Minibinder design against a bacterial DUF1801 domain-containing protein

The binder covers a patch of beta strands and adjoining loops on a bacterial DUF1801 domain-containing protein. Aromatic side chains and a methionine fill the middle of this surface, with polar and charged groups around the rim. The binder is a helical protein of 69 residues. No design here has been made or assayed, so all structures and binding outcomes are computed predictions.

Target sequence: MAMKKSVESVSDYISAAPAWARPILRELRRVIRTAAPKAKESISYQMPYYALDGRVAYFGAYQAHCSFHWISSEDKREFSNVLAKARVVGSTLQIPKGEKVPTTLIRRIVQAHVRRNLAKKKK

Starting binder sequence: MTMTKAQIAAIVRAVWDELSPEERENGDKFKRALYRHAREAGFSDEDADRNFMGNFDKVLEVLDELEQQ

This is the structural model for those sequences.
Amino acid sequence: MAMKKSVESVSDYISAAPAWARPILRELRRVIRTAAPKAKESISYQMPYYALDGRVAYFGAYQAHCSFHWISSEDKREFSNVLAKARVVGSTLQIPKGEKVPTTLIRRIVQAHVRRNLAKKKK
Amino acid sequence: MTMTKAQIAAIVRAVWDELSPEERENGDKFKRALYRHAREAGFSDEDADRNFMGNFDKVLEVLDELEQQ
Repeated sequence: MAMKKSVESVSDYISAAPAWARPILRELRRVIRTAAPKAKESISYQMPYYALDGRVAYFGAYQAHCSFHWISSEDKREFSNVLAKARVVGSTLQIPKGEKVPTTLIRRIVQAHVRRNLAKKKK
Repeated sequence: MTMTKAQIAAIVRAVWDELSPEERENGDKFKRALYRHAREAGFSDEDADRNFMGNFDKVLEVLDELEQQ
């Protein structure tokens, strides 16, 4: 039986995604890299992953939406008013096919993850 | 073969306890530890992959809880 092929880079992941998803995934990548320029980019759980002193973010494409992972309990408290207007399902921020990436919200969440990771590190 | 949410949580917690803080943030090391613990619990790598991917929200929920301790 044919073995499953895994992607090994974020670039390969985006290239292999459905055509409708690629611009959304490129924008998610851009926003995260701009908000967390020192984060290490890799593949985890077969999707784009970012780490800097801890977990920062994942993103991926699904059948009818792309997703930003994850919205933590702390994020829900800090960004409650803005998140109430976003498509959040569980710990996932969904970006349906044909919708715009909520760039400002994602930047703020990524920056909060980086800030909290640094605070927990305690030199 | 299907993992329950309780089995997923138990595996994630075991991996967390095993790994150092630096290793926990390394996605490749964390994933390898997840698969090893799943094998010890009787799941093939293919079953583990399917279950962890299909229950990613649960994995993240458990990690969020552990980070708040």

Most of the starting interface comes from the binder's fourth helix, which lays F56 and L60 on the aromatic patch. At each step a script mutates the incumbent, meaning the best design so far, and the variant is compared with it. Mutated positions always belong to the binder.

Step 1. Changing E to M at position 25, G to I at 27, F to A at 56 and D to T at 57 is predicted to impair binding. The variant cannot be placed reliably on the target, so its contacts are unknown. In the incumbent, F56 rests against target Y45, M47, Y58 and H69, while D57 hydrogen-bonds to target S91 and T92. Alanine cannot fill the space of a phenyl ring, which is a plausible cost, though any of the four mutations may contribute. The starting design stays.

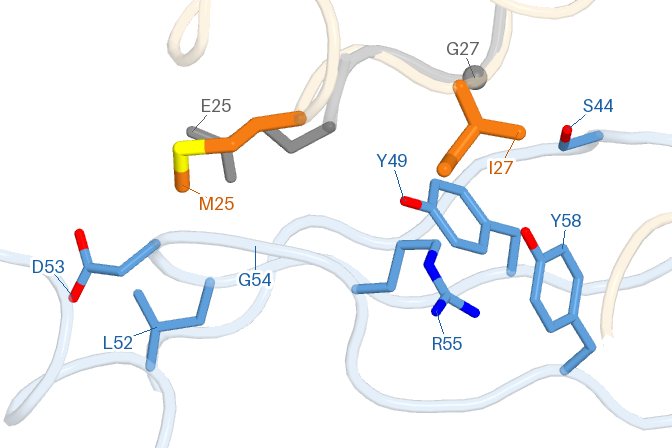
E to M at 25 and G to I at 27, overlaid on the incumbent's pose near target S44, Y49, D53 and G54, with old side chains gray, new ones orange and target residues blue. Only one of the repeated predictions is pictured each time, with dashes for its possible hydrogen bonds; the description keeps to bonds found in a majority of the models.

Step 2. With G to S at position 27, F to Y at 56, L to M at 60 and D to K at 64, predicted affinity falls. No dependable pose emerges. The incumbent's L60 lies against target Y58, H69 and W70, and its D64 hydrogen-bonds to both the backbone and side chain of target S73. Lysine cannot accept hydrogen bonds as aspartate does, so it may forfeit that anchor. The milder changes at 56 and 60 cannot be judged separately.

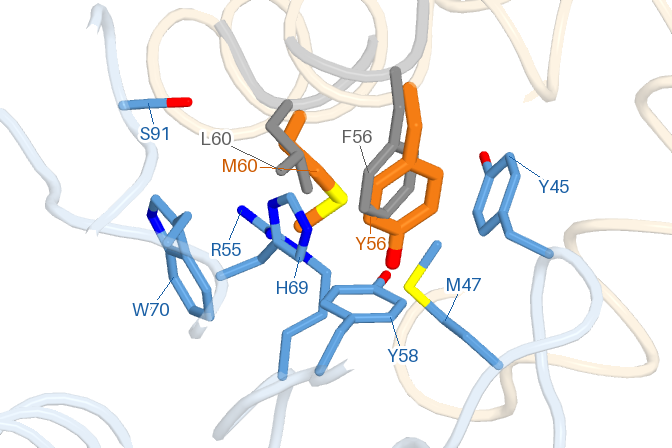
F to Y at 56 and L to M at 60, superimposed on the incumbent's pose beside target Y45, M47, Y58, H69 and W70.

Step 3. A variant with L to Y at position 63 and E to W at 67 underperforms in silico, and its placement is uncertain. Both original residues, in the fourth helix, meet target R55: L63 lies against it and E67 forms a salt bridge. Two bulky aromatics remove the complementary charge and may also crowd the arginine.

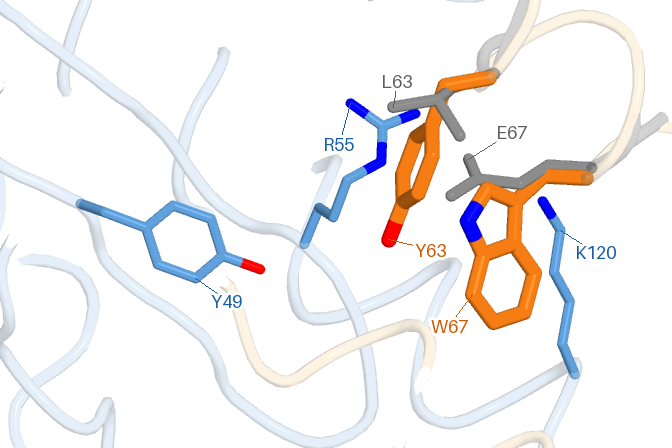
L to Y at 63 and E to W at 67, overlaid on the incumbent's pose near target Y49, R55 and K120.

Step 4. The pairing of F to L at position 56 and E to R at 67 is predicted to diminish binding. The model cannot settle on a binding mode. Leucine keeps position 56 hydrophobic but offers less surface to the target's rings. Arginine at 67 would put a positive charge where the incumbent has an acid paired with target R55. Either could explain the decline.

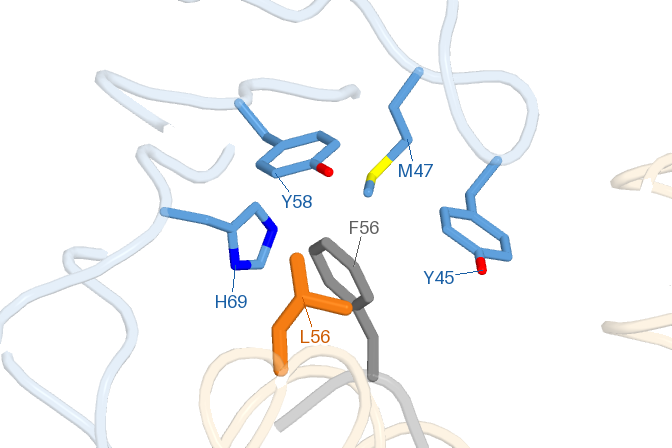
F to L at 56, with target Y45, M47, Y58 and H69.

Step 5. Mutating E to N at position 25, N to T at 26, V to L at 59 and E to A at 67 lowers predicted affinity and leaves the pose unresolved. In the incumbent, N26 has no lasting target contact and V59 only grazes target Y45. E25, in the second helix, hydrogen-bonds to target Y49, D53 and G54, and E67 pairs with target R55. The glutamates therefore seem likelier sources of the loss.

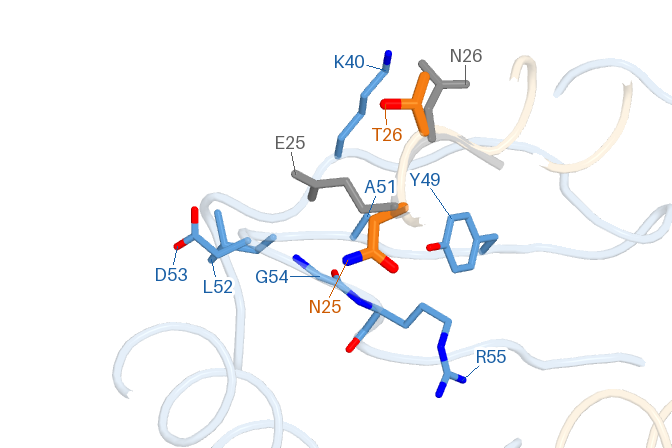
E to N at 25 and N to T at 26, laid over the incumbent's pose near target Y49, D53 and G54.

Step 6. The combination of D to A at position 49 and E to K at 67 is predicted to impair binding. No trustworthy pose is available, but alanine cannot reproduce the hydrogen bond from D49 to target Q46, and lysine would face the like charge of target R55. The variant thus gives up polar anchors near both ends of the fourth helix.

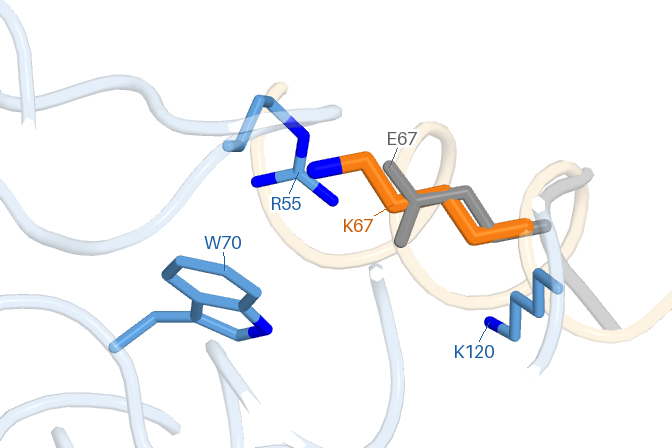
E to K at 67, overlaid on the incumbent's pose with target R55, W70 and K120.

Step 7. With L to K at position 60 and L to I at 63, the design underperforms in silico and has no well-defined placement. Lysine brings a charge to the spot where L60 meets target Y58, H69 and W70, and burying it would probably be costly. Isoleucine branches closer to the backbone than leucine and may fit less well against target R55.

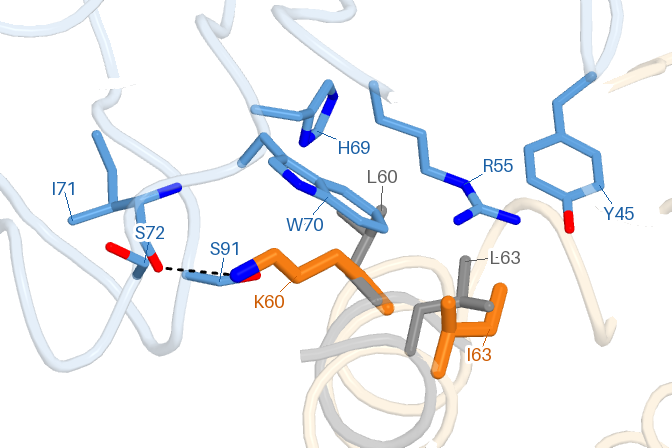
L to K at 60 and L to I at 63, with target R55, H69, W70 and S91.

Step 8. Predicted affinity falls with E to M at position 25 and L to Y at 60. The complex is too uncertain to read contacts from. Methionine lacks the carboxylate that E25 presents to the backbone of target D53 and G54, and tyrosine is larger and stiffer than the leucine lying on target Y58, H69 and W70. Their effects cannot be separated, and the starting design remains the incumbent.

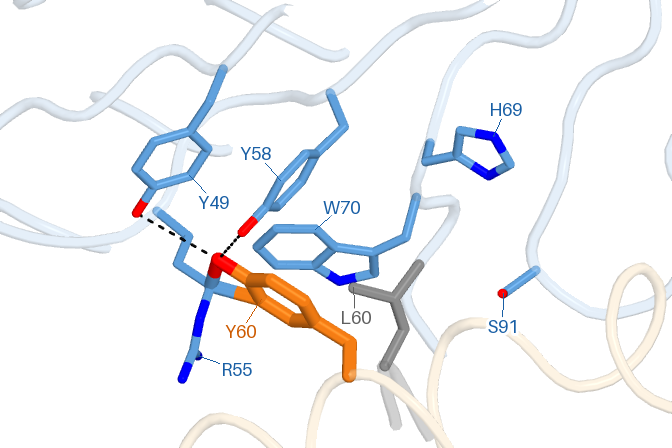
L to Y at 60, among target Y58, H69, W70 and S91.

Step 9. Substituting G to N at position 27 and F to W at 56 is predicted to diminish binding, with no reliable pose. Tryptophan may be too large for the site that F56 occupies among target Y45, M47, Y58 and H69. G27 only brushes target S44 and Y49, but it sits in a loop, where glycine's backbone freedom could also matter.

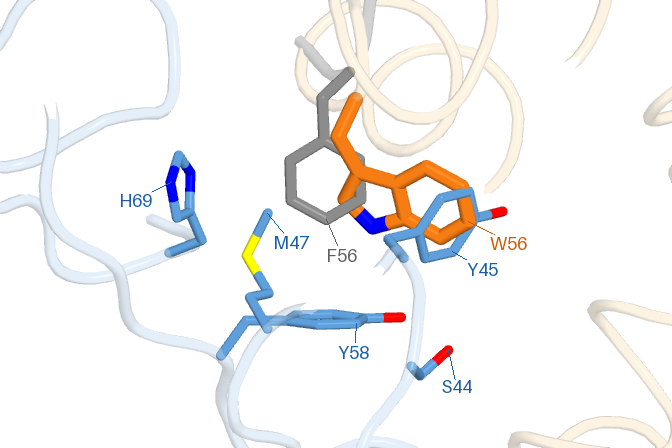
F to W at 56, superimposed on the incumbent's pose near target Y45, M47, Y58 and H69.

Step 10. Changing E to I at position 25 and Q to H at 68 is predicted to improve binding. I25 keeps the backbone hydrogen bond to target Y49 and still lies against target D53 and G54, although glutamate's hydrogen bonds to those two are gone. Removing an acid beside target D53 may relieve repulsion. Near the binder's C terminus, Q68 only skimmed target S73, whereas H68 contacts and hydrogen-bonds to target E74. Elsewhere, binder M53 loses touch with target Q46. Either mutation could supply the gain, and both carry forward in the new incumbent.

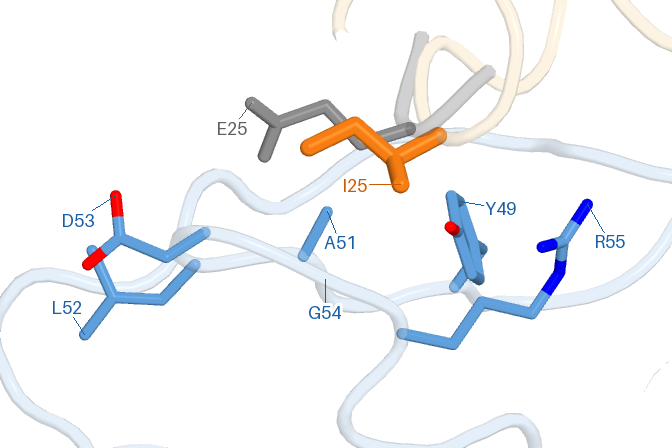
E to I at 25, beside target Y49, D53 and G54.

Step 11. The variant with L to S at position 60 and H to N at 68 underperforms in silico. Its pose is undetermined. Serine is too small to cover the surface that L60 now spans, which includes target Y58, H69, W70 and S91. Asparagine can form hydrogen bonds but lacks the ring that H68 sets against target E74. The step 10 design stays.

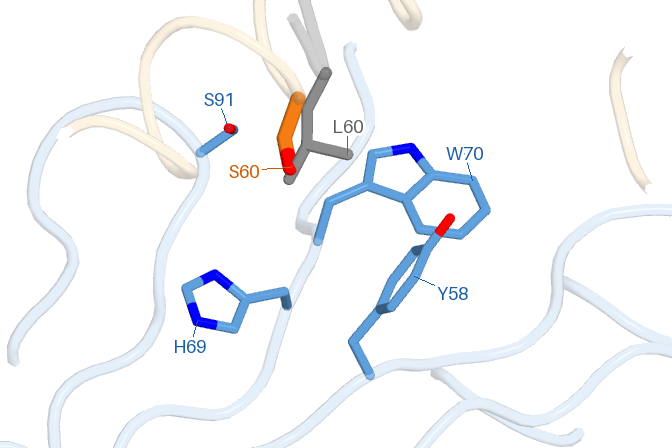
L to S at 60, with target Y58, H69, W70 and S91.

Step 12. Together, K to P at position 31 and E to D at 67 are predicted to boost binding greatly. K31, in the third helix, made only glancing contact with target Q46, while P31 sits against target Y45. Proline's ring suits an aromatic face and may also stiffen this part of the binder. D67 gives up glutamate's contact with target W70 but retains the salt bridge to target R55, so a shorter acid still reaches. Neither mutation is tried alone, and both enter the incumbent.

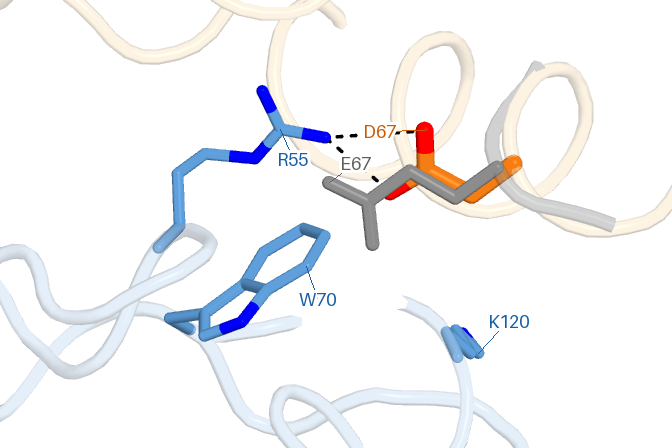
E to D at 67, with target R55, W70 and K120.

Step 13. Predicted affinity rises with A to E at position 6, W to Y at 16, G to A at 54 and D to N at 57. Of these, only position 57 has steady target contacts. N57 preserves aspartate's hydrogen bonds to target T92 and the S91 backbone, and adds one to the backbone of target V89. An amide can donate as well as accept, which suits exposed backbone groups. Alanine at 54 may steady the fourth helix, so the credit could be shared. All four mutations carry forward.

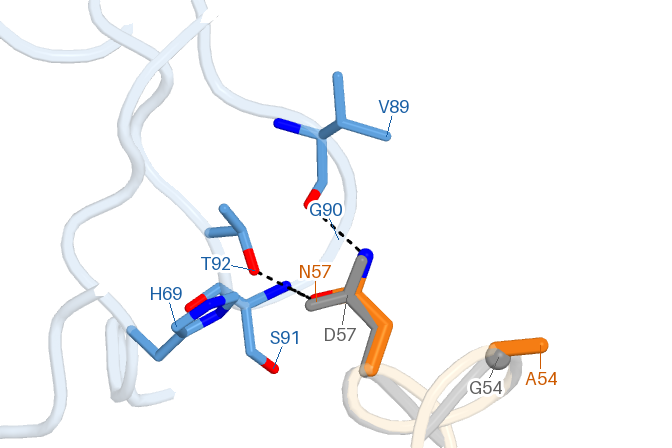
D to N at 57 and G to A at 54, near target V89, G90, S91 and T92.

Step 14. Introducing G to L at position 27, R to Q at 32, D to N at 45 and L to D at 60 is predicted to impair binding severely. The variant has no credible pose. Binder R32 and D45 make no persistent target contact, which points toward the other two sites. Aspartate at 60 would press a charge against the aromatic patch, and leucine at 27 may distort the loop where G27 now makes a backbone hydrogen bond to target S44.

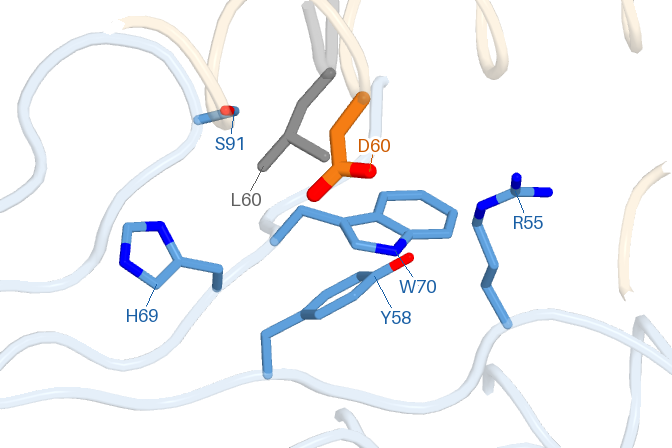
L to D at 60, with target Y58, H69, W70 and S91.

Step 15. With Y to K at position 35, D to E at 49, F to R at 56 and L to Y at 60, predicted affinity falls sharply. R56 keeps contact with target H69 and hydrogen-bonds to target Y62, but abandons target Y45, M47 and Y58. E49 loses the hydrogen bond to target Q46 and the contact with target A2, and K35 loses tyrosine's faint touch on Q46. Y60 retains all of leucine's partners, although binder D64 no longer meets target W70. The lost hydrophobic contacts at 56 are a likely cause, and a new hydrogen bond does not appear to compensate.

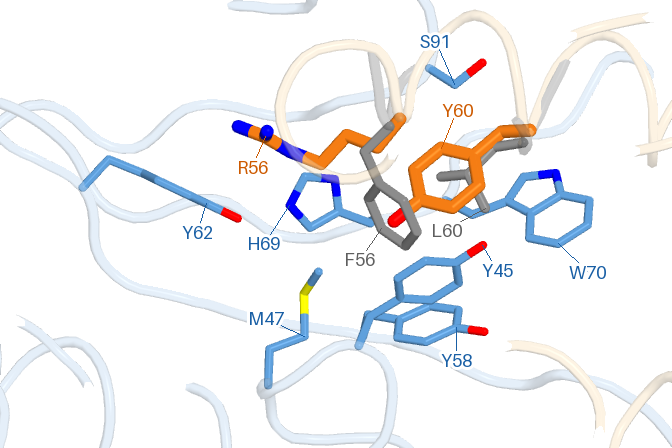
F to R at 56 and L to Y at 60, with target Y45, M47, Y58, Y62, H69 and W70.

Step 16. A design with I to G at position 25, F to V at 30, D to W at 64 and D to L at 67 underperforms by a wide margin in silico. It cannot be positioned with any certainty. Replacing the aspartates removes the groups that hydrogen-bond to target S73 and pair with target R55. Glycine leaves no side chain to lie on target D53 and G54. F30 only grazes target Y45, though it may support the binder's own fold.

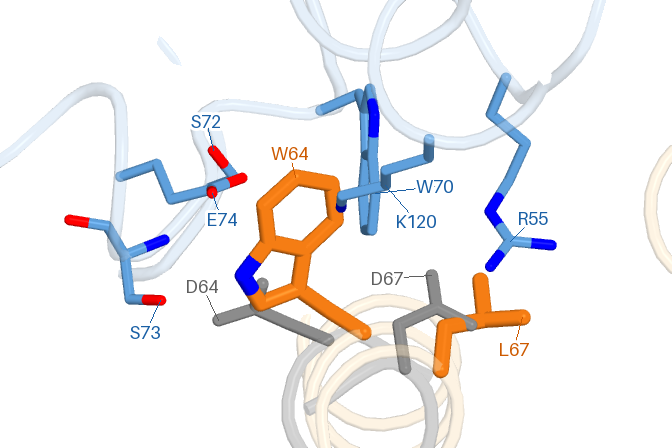
D to W at 64 and D to L at 67, overlaid on the incumbent's pose near target R55, W70, S72 and S73.

Step 17. Mutating N to D at position 26 and A to L at 41 leaves predicted affinity essentially unchanged. In the loop after the second helix, D26 brushes target Y49, where asparagine had no regular partner. Position 41 has no steady target contact as either residue. Neither mutation is kept.

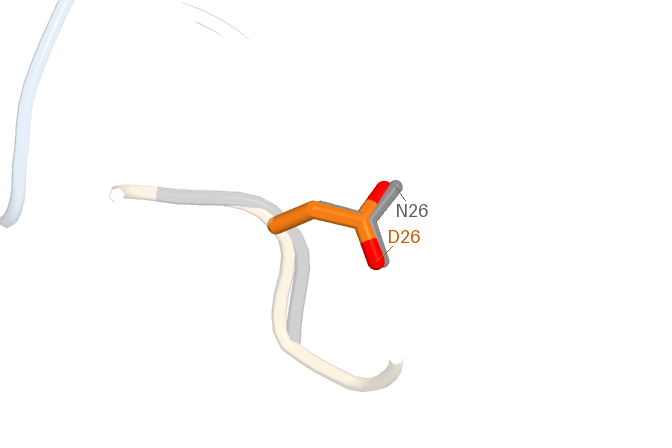
N to D at 26, with no target residue close enough to be drawn.

Step 18. With V to A at position 15 and N to D at 26, the variant performs about level with the incumbent in silico. Position 15, in the first helix, stays clear of the interface. D26 makes marginal contact with target K40 and Y49 but forms no salt bridge, consistent with a tolerant position at the rim. The incumbent stays.

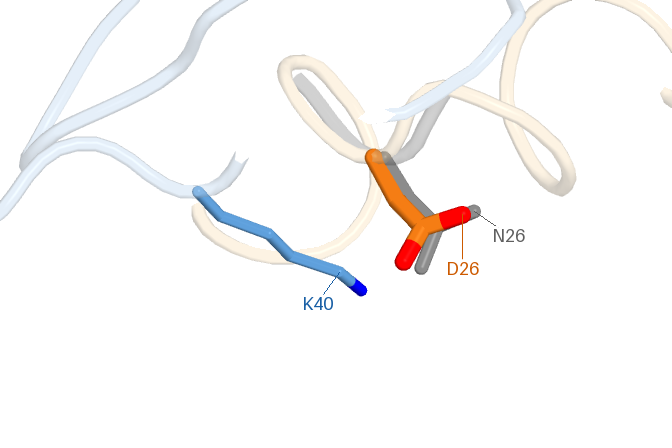
N to D at 26, near target K40.

The best design overall is that of step 13, which combines the mutations of steps 10, 12 and 13. It far outperforms the start in silico, and its interface is modelled with confidence.

Final binder sequence: MTMTKEQIAAIVRAVYDELSPEERINGDKFPRALYRHAREAGFSDEDADRNFMANFNKVLEVLDELDHQ

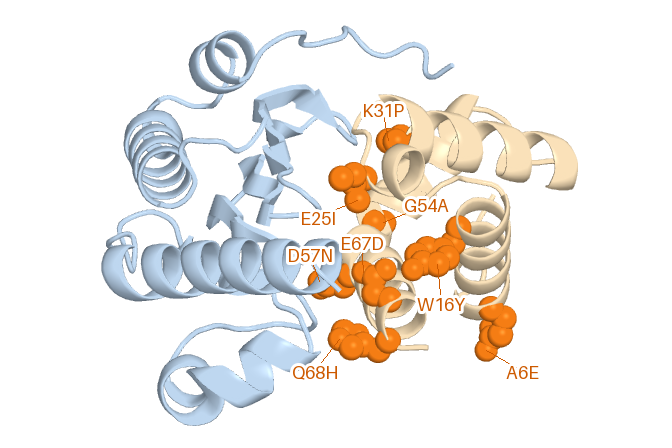
The whole final complex, with the target pale blue, the binder pale orange and side chains that differ from the start as orange spheres.

The predictions favor a hydrophobic center on the binder: phenylalanine at 56 against target Y45, M47, Y58 and H69, and leucine at 60 against target Y58, H69, W70 and S91. Binder P31, L34 and M53 add cover over target Y45, and L63 meets target R55 and W70. Around this center they favor aspartate at 49 for target Q46, asparagine at 57 for the target V89 to T92 segment, aspartate at 64 for target S73, an acid at 67 for target R55, and histidine at 68 beside target E74. Isoleucine at 25 suits target D53 and G54, while glycine at 27 offers its backbone to target S44.

Every variant that replaces F56, L60 or G27, or removes the acid at 49, 64 or 67, does worse in the predictions. These changes always come with others, so their individual costs remain inferences. On that evidence, the changes to avoid are charged or very small side chains on the aromatic patch, larger rings at 56 or 60, and a positive or neutral residue at 67 opposite target R55.